Mutating a nanobody against a helical site on PilT

A single phenylalanine supplied the only aromatic side chain at the site studied here, on the twitching motility protein PilT from Paenibacillus. It belonged to a largely helical surface that mixed aliphatic residues with serines and charged groups. The target sequence, which may be one domain of the protein, was: MIGTVVTLSRFLLDTNVCIYCLDGNPKIINYLGDIIRNPHNELILSVITEAELFSSTKVYNNPSLKAEISSFIDSTDEVKEITREIACTAGEIRAYFHQNLGKKIKLPDALIAATAIHLKATLVSNNDRDFTDALSRYETVYYNPVK

The starting binder was a 126-residue nanobody: QVQLVESGGGPVEAGGSLRLSCAASGRGYDKFIIAWFRQAPGKEREFLSVLSNSGSSSSIADSVKGRFTMSRDPAKITVYLQMNGLKPEDTAVYYCAAAVFYNRYLVSRAEYYDDWGQGTQVTVSS

Predicted structure:
């Protein structure tokens, strides 16, 4: 049994990847489809991404688009809430940016990075600049499916 | 990975009604979108209707709007296609198919769907 451990692979999607998928980008559709079809994979969103997907006035005024976003979210395995541990790590990432890099990272992005860290998930995003640095002190994998 | 079995086809007179059933099983059957297609002899598969896993999103082809209605049972294991006012041109093999996401740009494309049923024949006589 020791040599046959079944390992779950977790993928946390950032908001921009979700938007590309909703917009019909075939590369992103195929990538996410391959993840979902493998039973050893889990596709996860943060509640931050859920909030961002519903934030535009276009979505607010379009019941059909709102329903499509809900269907997309329901197709994922989990919507992860922000725990105190995640919040603390997000704060530490922001302090690190300010002190060591002389720049800022937005709180939503820091929360998404911290969520990936605590889930031990691959962070899937098209924000190389922030997430390369945000994850640099952790073993968390970053992948950009757009490039 | 999702297995789909259609039933309820058969002969029917023009103007009549049929209700087709699609029984879904397998890993993740309740998370997938289910669509109905049909294929008349010598023609390409034609999109008819799709329902999201929650039922919150749907689409229906203009050719059958007002006559065909799609629904899903509360346990989400069976999807139905209610067909009213049937015409001889509705004669076809009817298929259900499954895909991972509802996407308004892609749901009408047969190649978007990975899992298909065996089909059920509907024959409408005049």
């Amino acid at each position: 049994m020791i040599g046959t451990v079944v390992t779950l692979s977790r993928f946390l999607l950032d908001t921009n990847v979700c938007i590309y998928c909703l917009d019909g980008n075939p590369k992103i559709i195929n990538y996410l489809g391959d993840i979902i079809r493998n039973p050893h994979n889990e596709l996860i969103l943060s509640v931050i991404t859920e909030a961002e997907l519903f934030s535009s006035t276009k979505v607010y005024n379009n019941p059909s688009l709102k329903a499509e976003i809900s269907s997309f979210i329901d197709s994922t395995d989990e919507v992860k809430e922000i725990t105190r541990e995640i919040a603390c790590t997000a704060g530490e990432i922001r302090a690190y940016f300010h002190q060591n890099l002389g720049k800022k990272i937005k709180l939503p992005d820091a929360l998404i990075a911290a969520t990936a860290i605590h889930l031990k998930a691959t962070l899937v995003s098209n924000n190389d600049r922030d997430f390369t640095d945000a994850l640099s002190r952790y073993e968390t994998v970053y992948y950009n499916p757009v490039k | 990975q999702v297995q789909l079995v259609e039933s309820g086809g058969g002969p029917v007179e023009a103007g009549g009604s049929l209700r087709l059933s699609c029984a879904a099983s397998g890993r993740g059957y309740d998370k997938f979108i289910i669509a109905w297609f049909r294929q008349a002899p010598g023609k390409e598969r034609e999109f008819l209707s799709v329902l999201s896993n929650s039922g919150s999103s749907s689409s229906i082809a203009d050719s059958v709007k007002g006559r065909f209605t799609m629904s899903r049972d509360p346990a989400k294991i069976t999807v139905y296609l209610q067909m009213n006012g049937l015409k001889p041109e509705d004669t076809a093999v009817y298929y259900c198919a499954a895909a991972v996401f509802y996407n308004r740009y892609l749901v009408s494309r047969a190649e978007y769907y990975d899992d298909w049923g065996q089909g059920t024949q509907v024959t409408v006589s005049s």

All structures were computed, and every change in binding reflects how a prediction model rated the interface, with nothing measured. Residues are numbered sequentially along each chain, without an antibody numbering scheme.

At the start, the binder's F101, in CDR3, lay against that phenylalanine, F72, and against the target's C21, L32, I36 and S75. Nearby, the binder's R104 and D114 formed salt bridges with the target's E68 and R37. Each variant was built on the incumbent, the best design up to that point, and compared with it.

The first variant combined Y102H and R104K in CDR3. Both original residues touched the target's E68, and R104 added its salt bridge and a backbone hydrogen bond, though it also sat near the like-charged K58 of the target. The pair scored below the starting design, which remained the incumbent. The variant could not be docked with confidence, so neither its contacts nor the share of each mutation could be read.

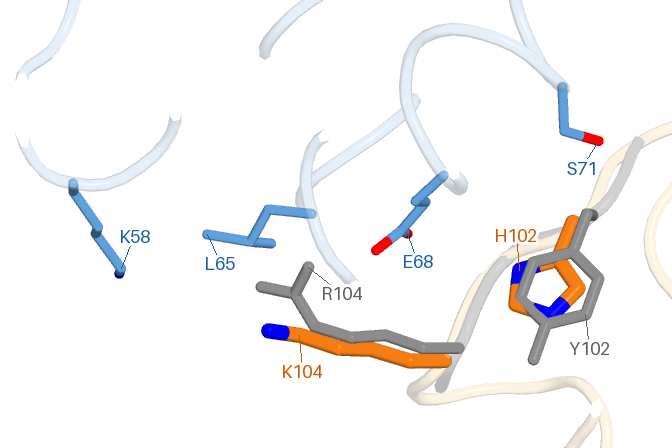
Y102H and R104K near the target's K58, L65, E68 and S71, with old side chains in gray, new ones in orange and target residues in blue. Each close-up shows one of several predicted models, with close polar atoms joined by dashes; the text counts only contacts that most of the models share.

S57A removed a CDR2 hydroxyl from a residue that hydrogen-bonded to the target backbone at A67 and E68. It was predicted to strengthen binding greatly and became the incumbent. The alanine rested against A67. A polar group must shed water to enter an interface, and the serine's hydrogen bonds may not have repaid that cost, whereas a methyl group suited its small nonpolar neighbour.

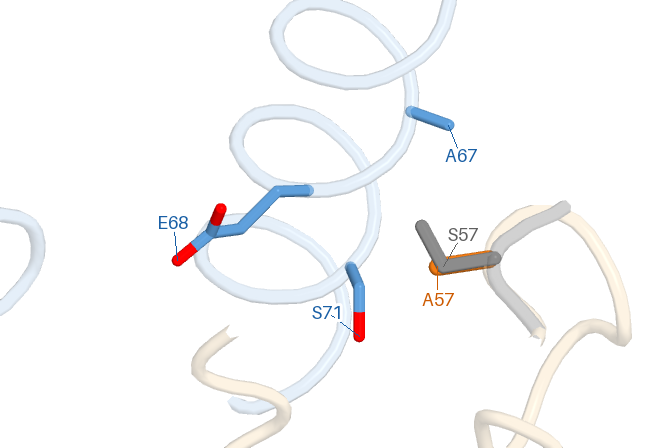
S57A beside the target's A67, E68 and S71.

Next came N53Q in CDR2 with N103I in CDR3. N53 only grazed the target's S71, D74 and S75, while N103 hydrogen-bonded to the target backbone at C21 and L22. This variant scored above the incumbent, and both mutations were carried forward. Q53, longer by one methylene, hydrogen-bonded to S71 and S75 and lay against D74, while I103 made a nonpolar contact with L22. Elsewhere, the binder's R27, K31 and F32 gained contacts and its Y105 lost one. Longer polar reach and better hydrophobic packing were both plausible causes, but this variant could not separate them.

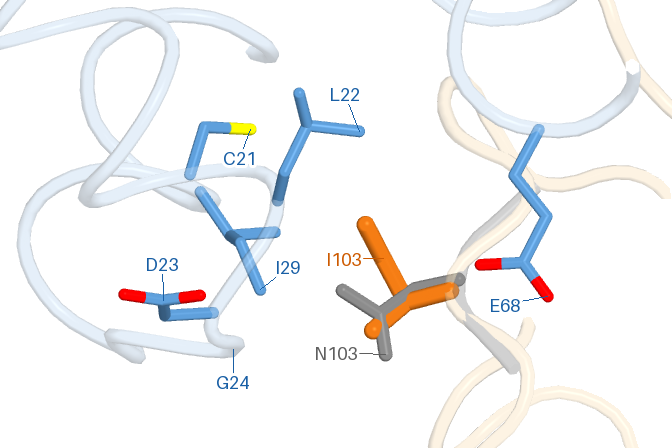
N103I among the target's C21, L22, D23, G24, I29 and E68.

Y102N put a small amide in place of the CDR3 ring that lay against the target's E68. Predicted binding weakened sharply, and the tyrosine stayed. The asparagine touched the target's S71 instead, and probably could not replace the broad surface that the ring had offered E68.

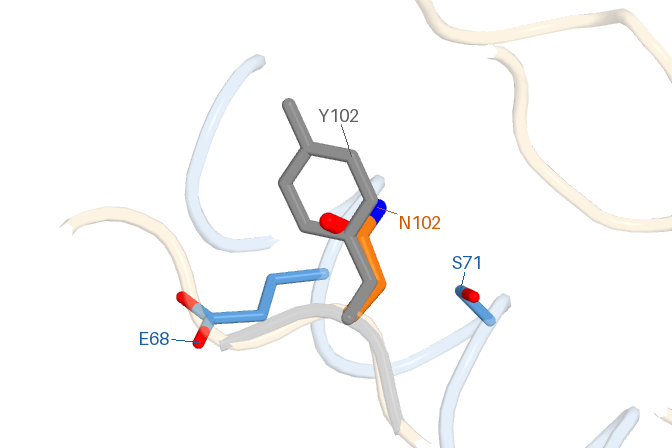
Y102N with the target's E68 and S71.

S56N enlarged a CDR2 residue that just brushed the target's A67. The variant scored about level with the incumbent and was not kept. Asparagine made the same marginal contact, suggesting that this position lay at the rim of the interface.

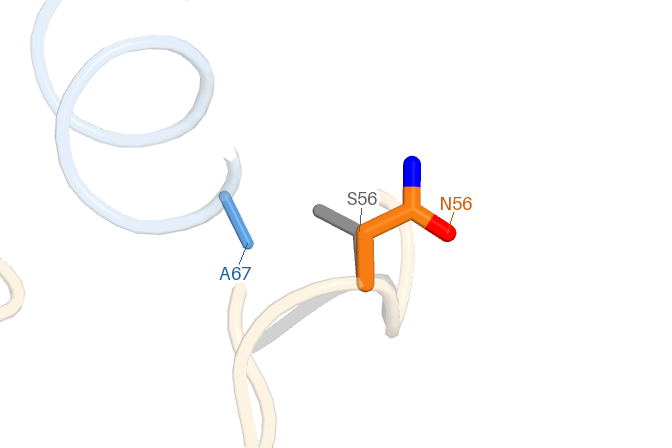
S56N near the target's A67.

In CDR1, F32Y added a hydroxyl to a ring that leaned on the target's R37. Predicted binding was essentially unchanged, so the incumbent stood. The tyrosine hardly reached R37, and the binder's D114 and D115 also lost contacts with that arginine. Evidently some loosening around R37 could be tolerated.

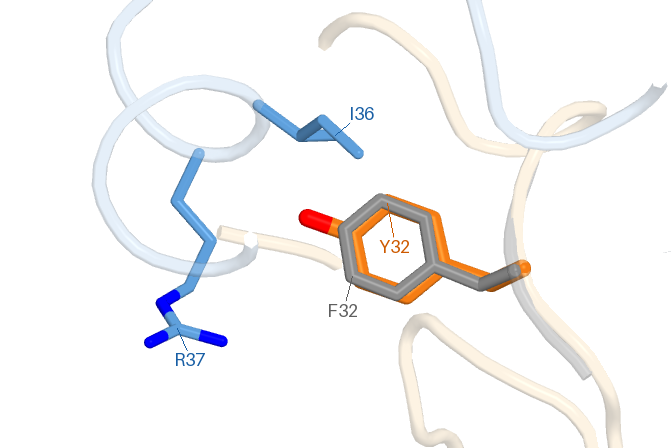
F32Y next to the target's I36 and R37.

I103F exchanged the branched CDR3 side chain on the target's L22 for an aromatic ring. It scored far below the incumbent and was dropped. Yet the phenylalanine touched more of the target, reaching C21 and I29 as well as L22, while the binder's K31 traded a hydrogen bond to S75 for a salt bridge with D77. The contacts alone did not explain the loss, though the rigid ring may have been too bulky to let the loop settle.

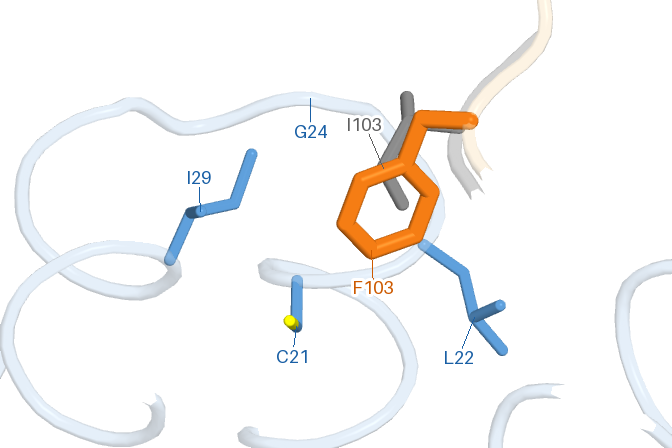
I103F among the target's C21, L22, G24 and I29.

K31V in CDR1 was paired with Y102F in CDR3. K31 lay along the target's S75, T76 and D77, with a backbone hydrogen bond to S75, and Y102 lay against E68. Together they were predicted to weaken binding, and neither was retained. F102 still touched E68, but V31 only skimmed D74 and S75, and several neighbouring contacts shifted. Losing the long, positive lysine beside an acidic patch was a likely cause, although the missing tyrosine hydroxyl could also have mattered.

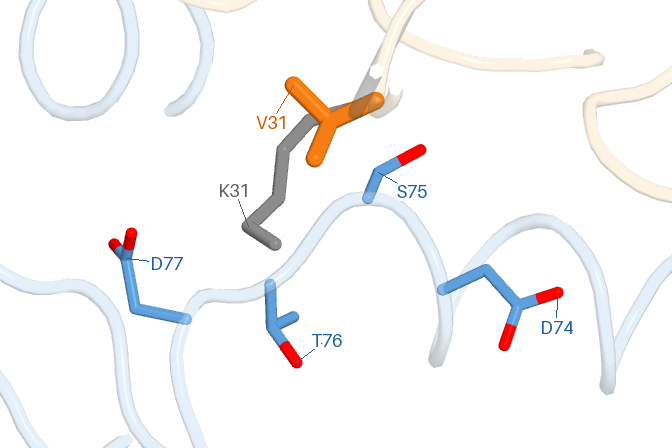
K31V beside the target's D74, S75, T76 and D77.

Another variant joined R27G in CDR1 to L106I in CDR3. R27 rested on the target's P39 and hydrogen-bonded to its backbone, while L106 scarcely touched I29. The result scored on a par with the incumbent, which was kept. Glycine had no lasting contact with the target, and I106 remained peripheral. The arginine's hold on this target loop therefore seemed dispensable, unless other shifts, such as a new salt bridge from the binder's K31 to D77, made up for it.

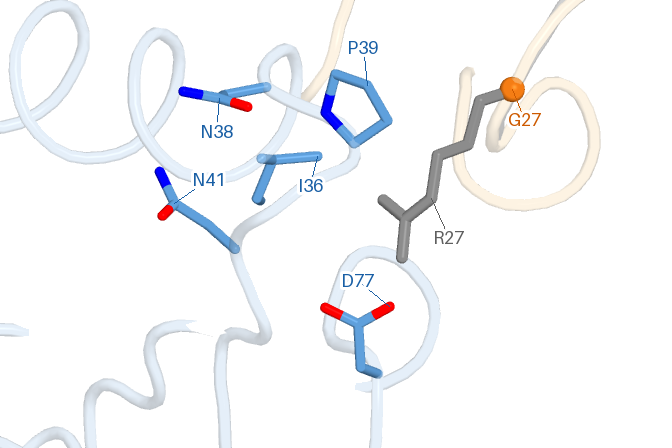
R27G near the target's I36, N38, P39, N41 and D77.

L106I was also tried with S56G in CDR2, at two positions that only grazed the target's I29 and A67, respectively. The pair made no clear difference to predicted binding and was set aside. Both new residues kept the same faint contacts, consistent with neither position bearing much load.

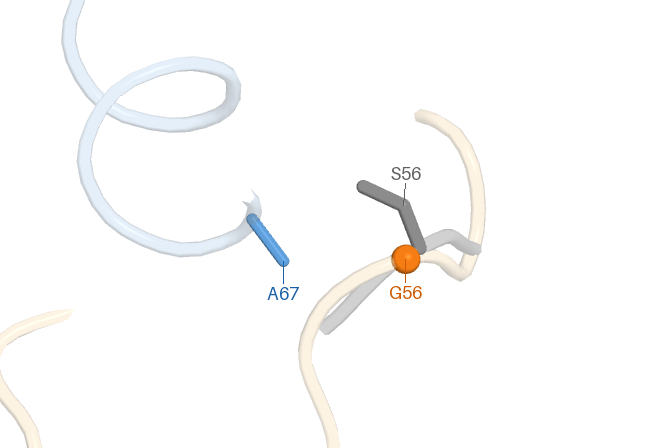
S56G near the target's A67.

K31R kept the positive charge of the CDR1 residue that ran along the target's S75, T76 and D77. It scored much the same as the incumbent, and lysine stayed. The arginine touched S75 and formed a salt bridge with D77, but gave up the backbone hydrogen bond and the contact with T76. The exchange may simply have been even, since salt bridges exposed to water often add little.

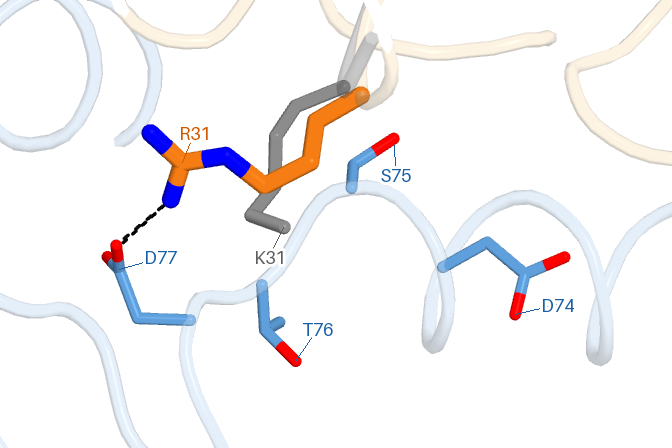
K31R beside the target's D74, S75, T76 and D77.

Y102Q replaced the CDR3 ring on the target's E68 with a flexible amide longer than asparagine. This was predicted to weaken binding severely and was rejected. Like asparagine, glutamine touched S71 in place of E68. The shared result suggested that the position needed the bulk and flat face of a ring, for which polarity was no substitute.

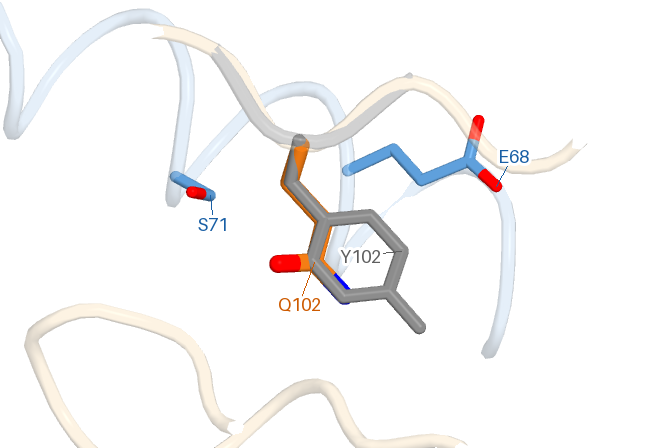
Y102Q with the target's E68 and S71.

Q53L put a hydrocarbon in place of the CDR2 amide that hydrogen-bonded to the target's S71 and S75. The variant fell below the incumbent, so glutamine remained. Leucine kept only the contact with D74, and the binder's K31 came away from S75 and T76. A side chain unable to form hydrogen bonds was probably a poor match for this polar face of the helix.

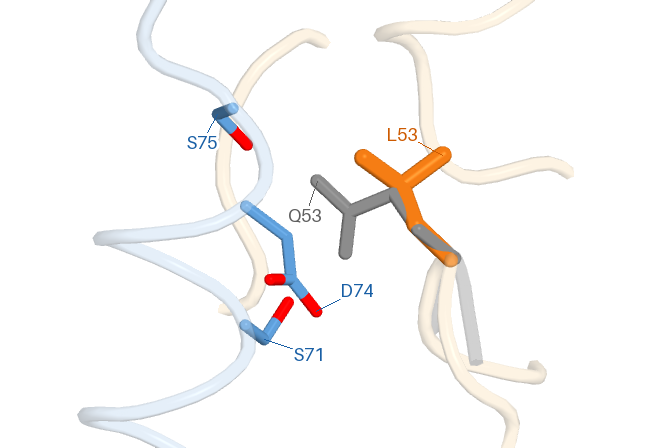
Q53L facing the target's S71, D74 and S75.

S54R in CDR2 was combined with R104K in CDR3. S54 hardly touched the target's D74, whereas R104 lay against E68 and formed a salt bridge with it. Predicted binding held roughly steady, and the incumbent was unchanged. R54 made a salt bridge with D74, while K104 lost the one with E68 and only brushed the target. A gain may have cancelled a loss, or both may have been minor.

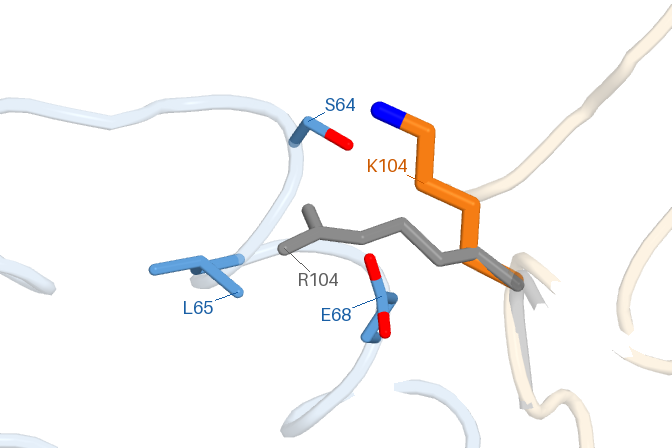
R104K near the target's S64, L65 and E68.

F32R placed a positive side chain in CDR1 where the ring had leaned on the target's R37. It scored above the incumbent and took its place. R32 only grazed I36 and R37, the binder's I103 moved from L22 toward I29, and its K31 lost contacts. These changes offered no clear explanation, especially as arginine brought like charges near each other.

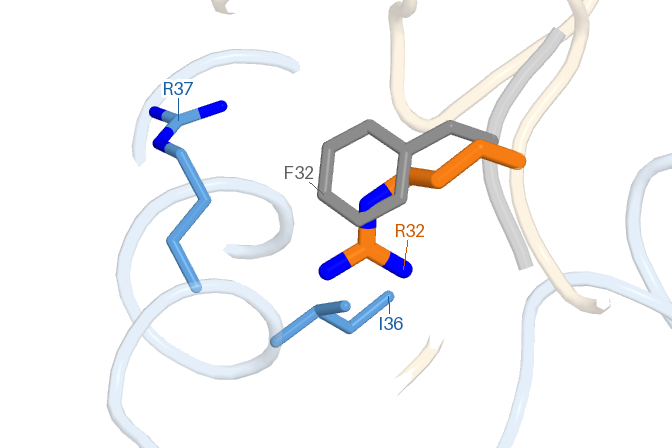
F32R next to the target's I36 and R37.

A57N introduced a larger, polar residue where the CDR2 methyl group met the target's A67. Predicted binding weakened, and alanine was retained. The asparagine still touched A67, but the binder's Y102 lost its contact with E68 and its I103 lost one with C21. The amide may have nudged CDR3 out of position, and, like the original serine, it put a polar group against a nonpolar one.

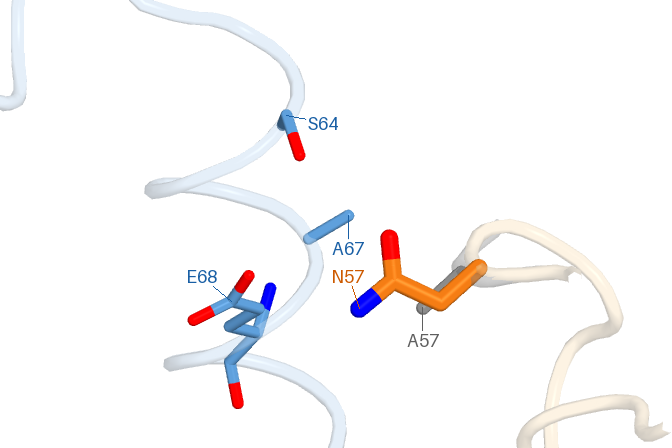
A57N beside the target's S64, A67 and E68.

Q53N shortened the CDR2 residue bonded to the target's S71 and S75, restoring the starting asparagine. The reversion scored below the incumbent and was discarded. N53 lost those hydrogen bonds and barely reached D74, and new polar contacts from the binder's K31 and S54 did not make up the difference. This isolated a benefit of glutamine, at least in this background. Taken with the leucine result, it implied that both length and hydrogen bonding counted.

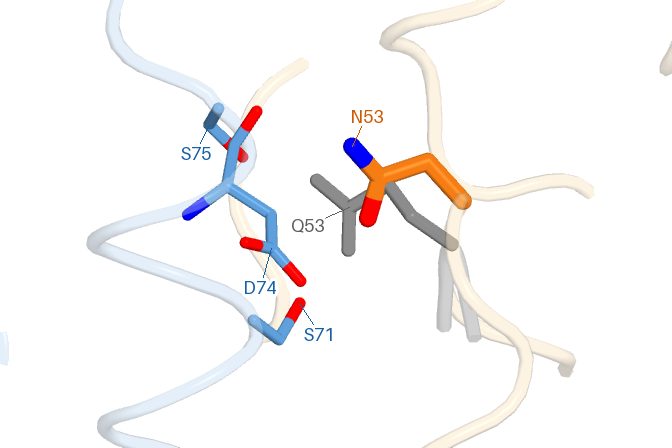
Q53N facing the target's S71, D74 and S75.

The best design overall carried F32R, N53Q, S57A and N103I. It scored far above the start and had a confidently predicted interface. Its sequence was: QVQLVESGGGPVEAGGSLRLSCAASGRGYDKRIIAWFRQAPGKEREFLSVLSQSGSASSIADSVKGRFTMSRDPAKITVYLQMNGLKPEDTAVYYCAAAVFYIRYLVSRAEYYDDWGQGTQVTVSS

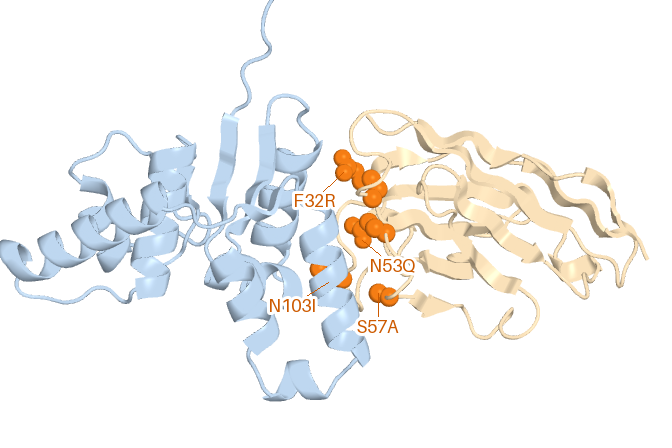
The final complex, with the target in pale blue, the binder in pale orange and side chains that differ from the start as orange spheres.

The predictions favored a binder anchored by CDR3 and supported by CDR2. In the best design, F101 covered the hydrophobic patch around the target's F72, with V100 on I36 and D114 paired with R37, although none of these three binder residues was mutated. Position 102 favored tyrosine against the target's E68, which also paired with the binder's R104. Position 103 suited isoleucine near the target's C21, L22 and I29, though its advantage over asparagine was never isolated. In CDR2, position 57 favored a small nonpolar side chain against A67, and position 53 an amide long enough to reach S71 and S75. In CDR1, lysine and arginine served about equally at 31, and arginine was preferred at 32 for unclear reasons, while changes at 27, and at 56 and 106 in the other loops, appeared to matter little. The predictions argued against amides at 102, a bulky ring at 103, polar residues at 57, and a shorter or purely hydrophobic side chain at 53.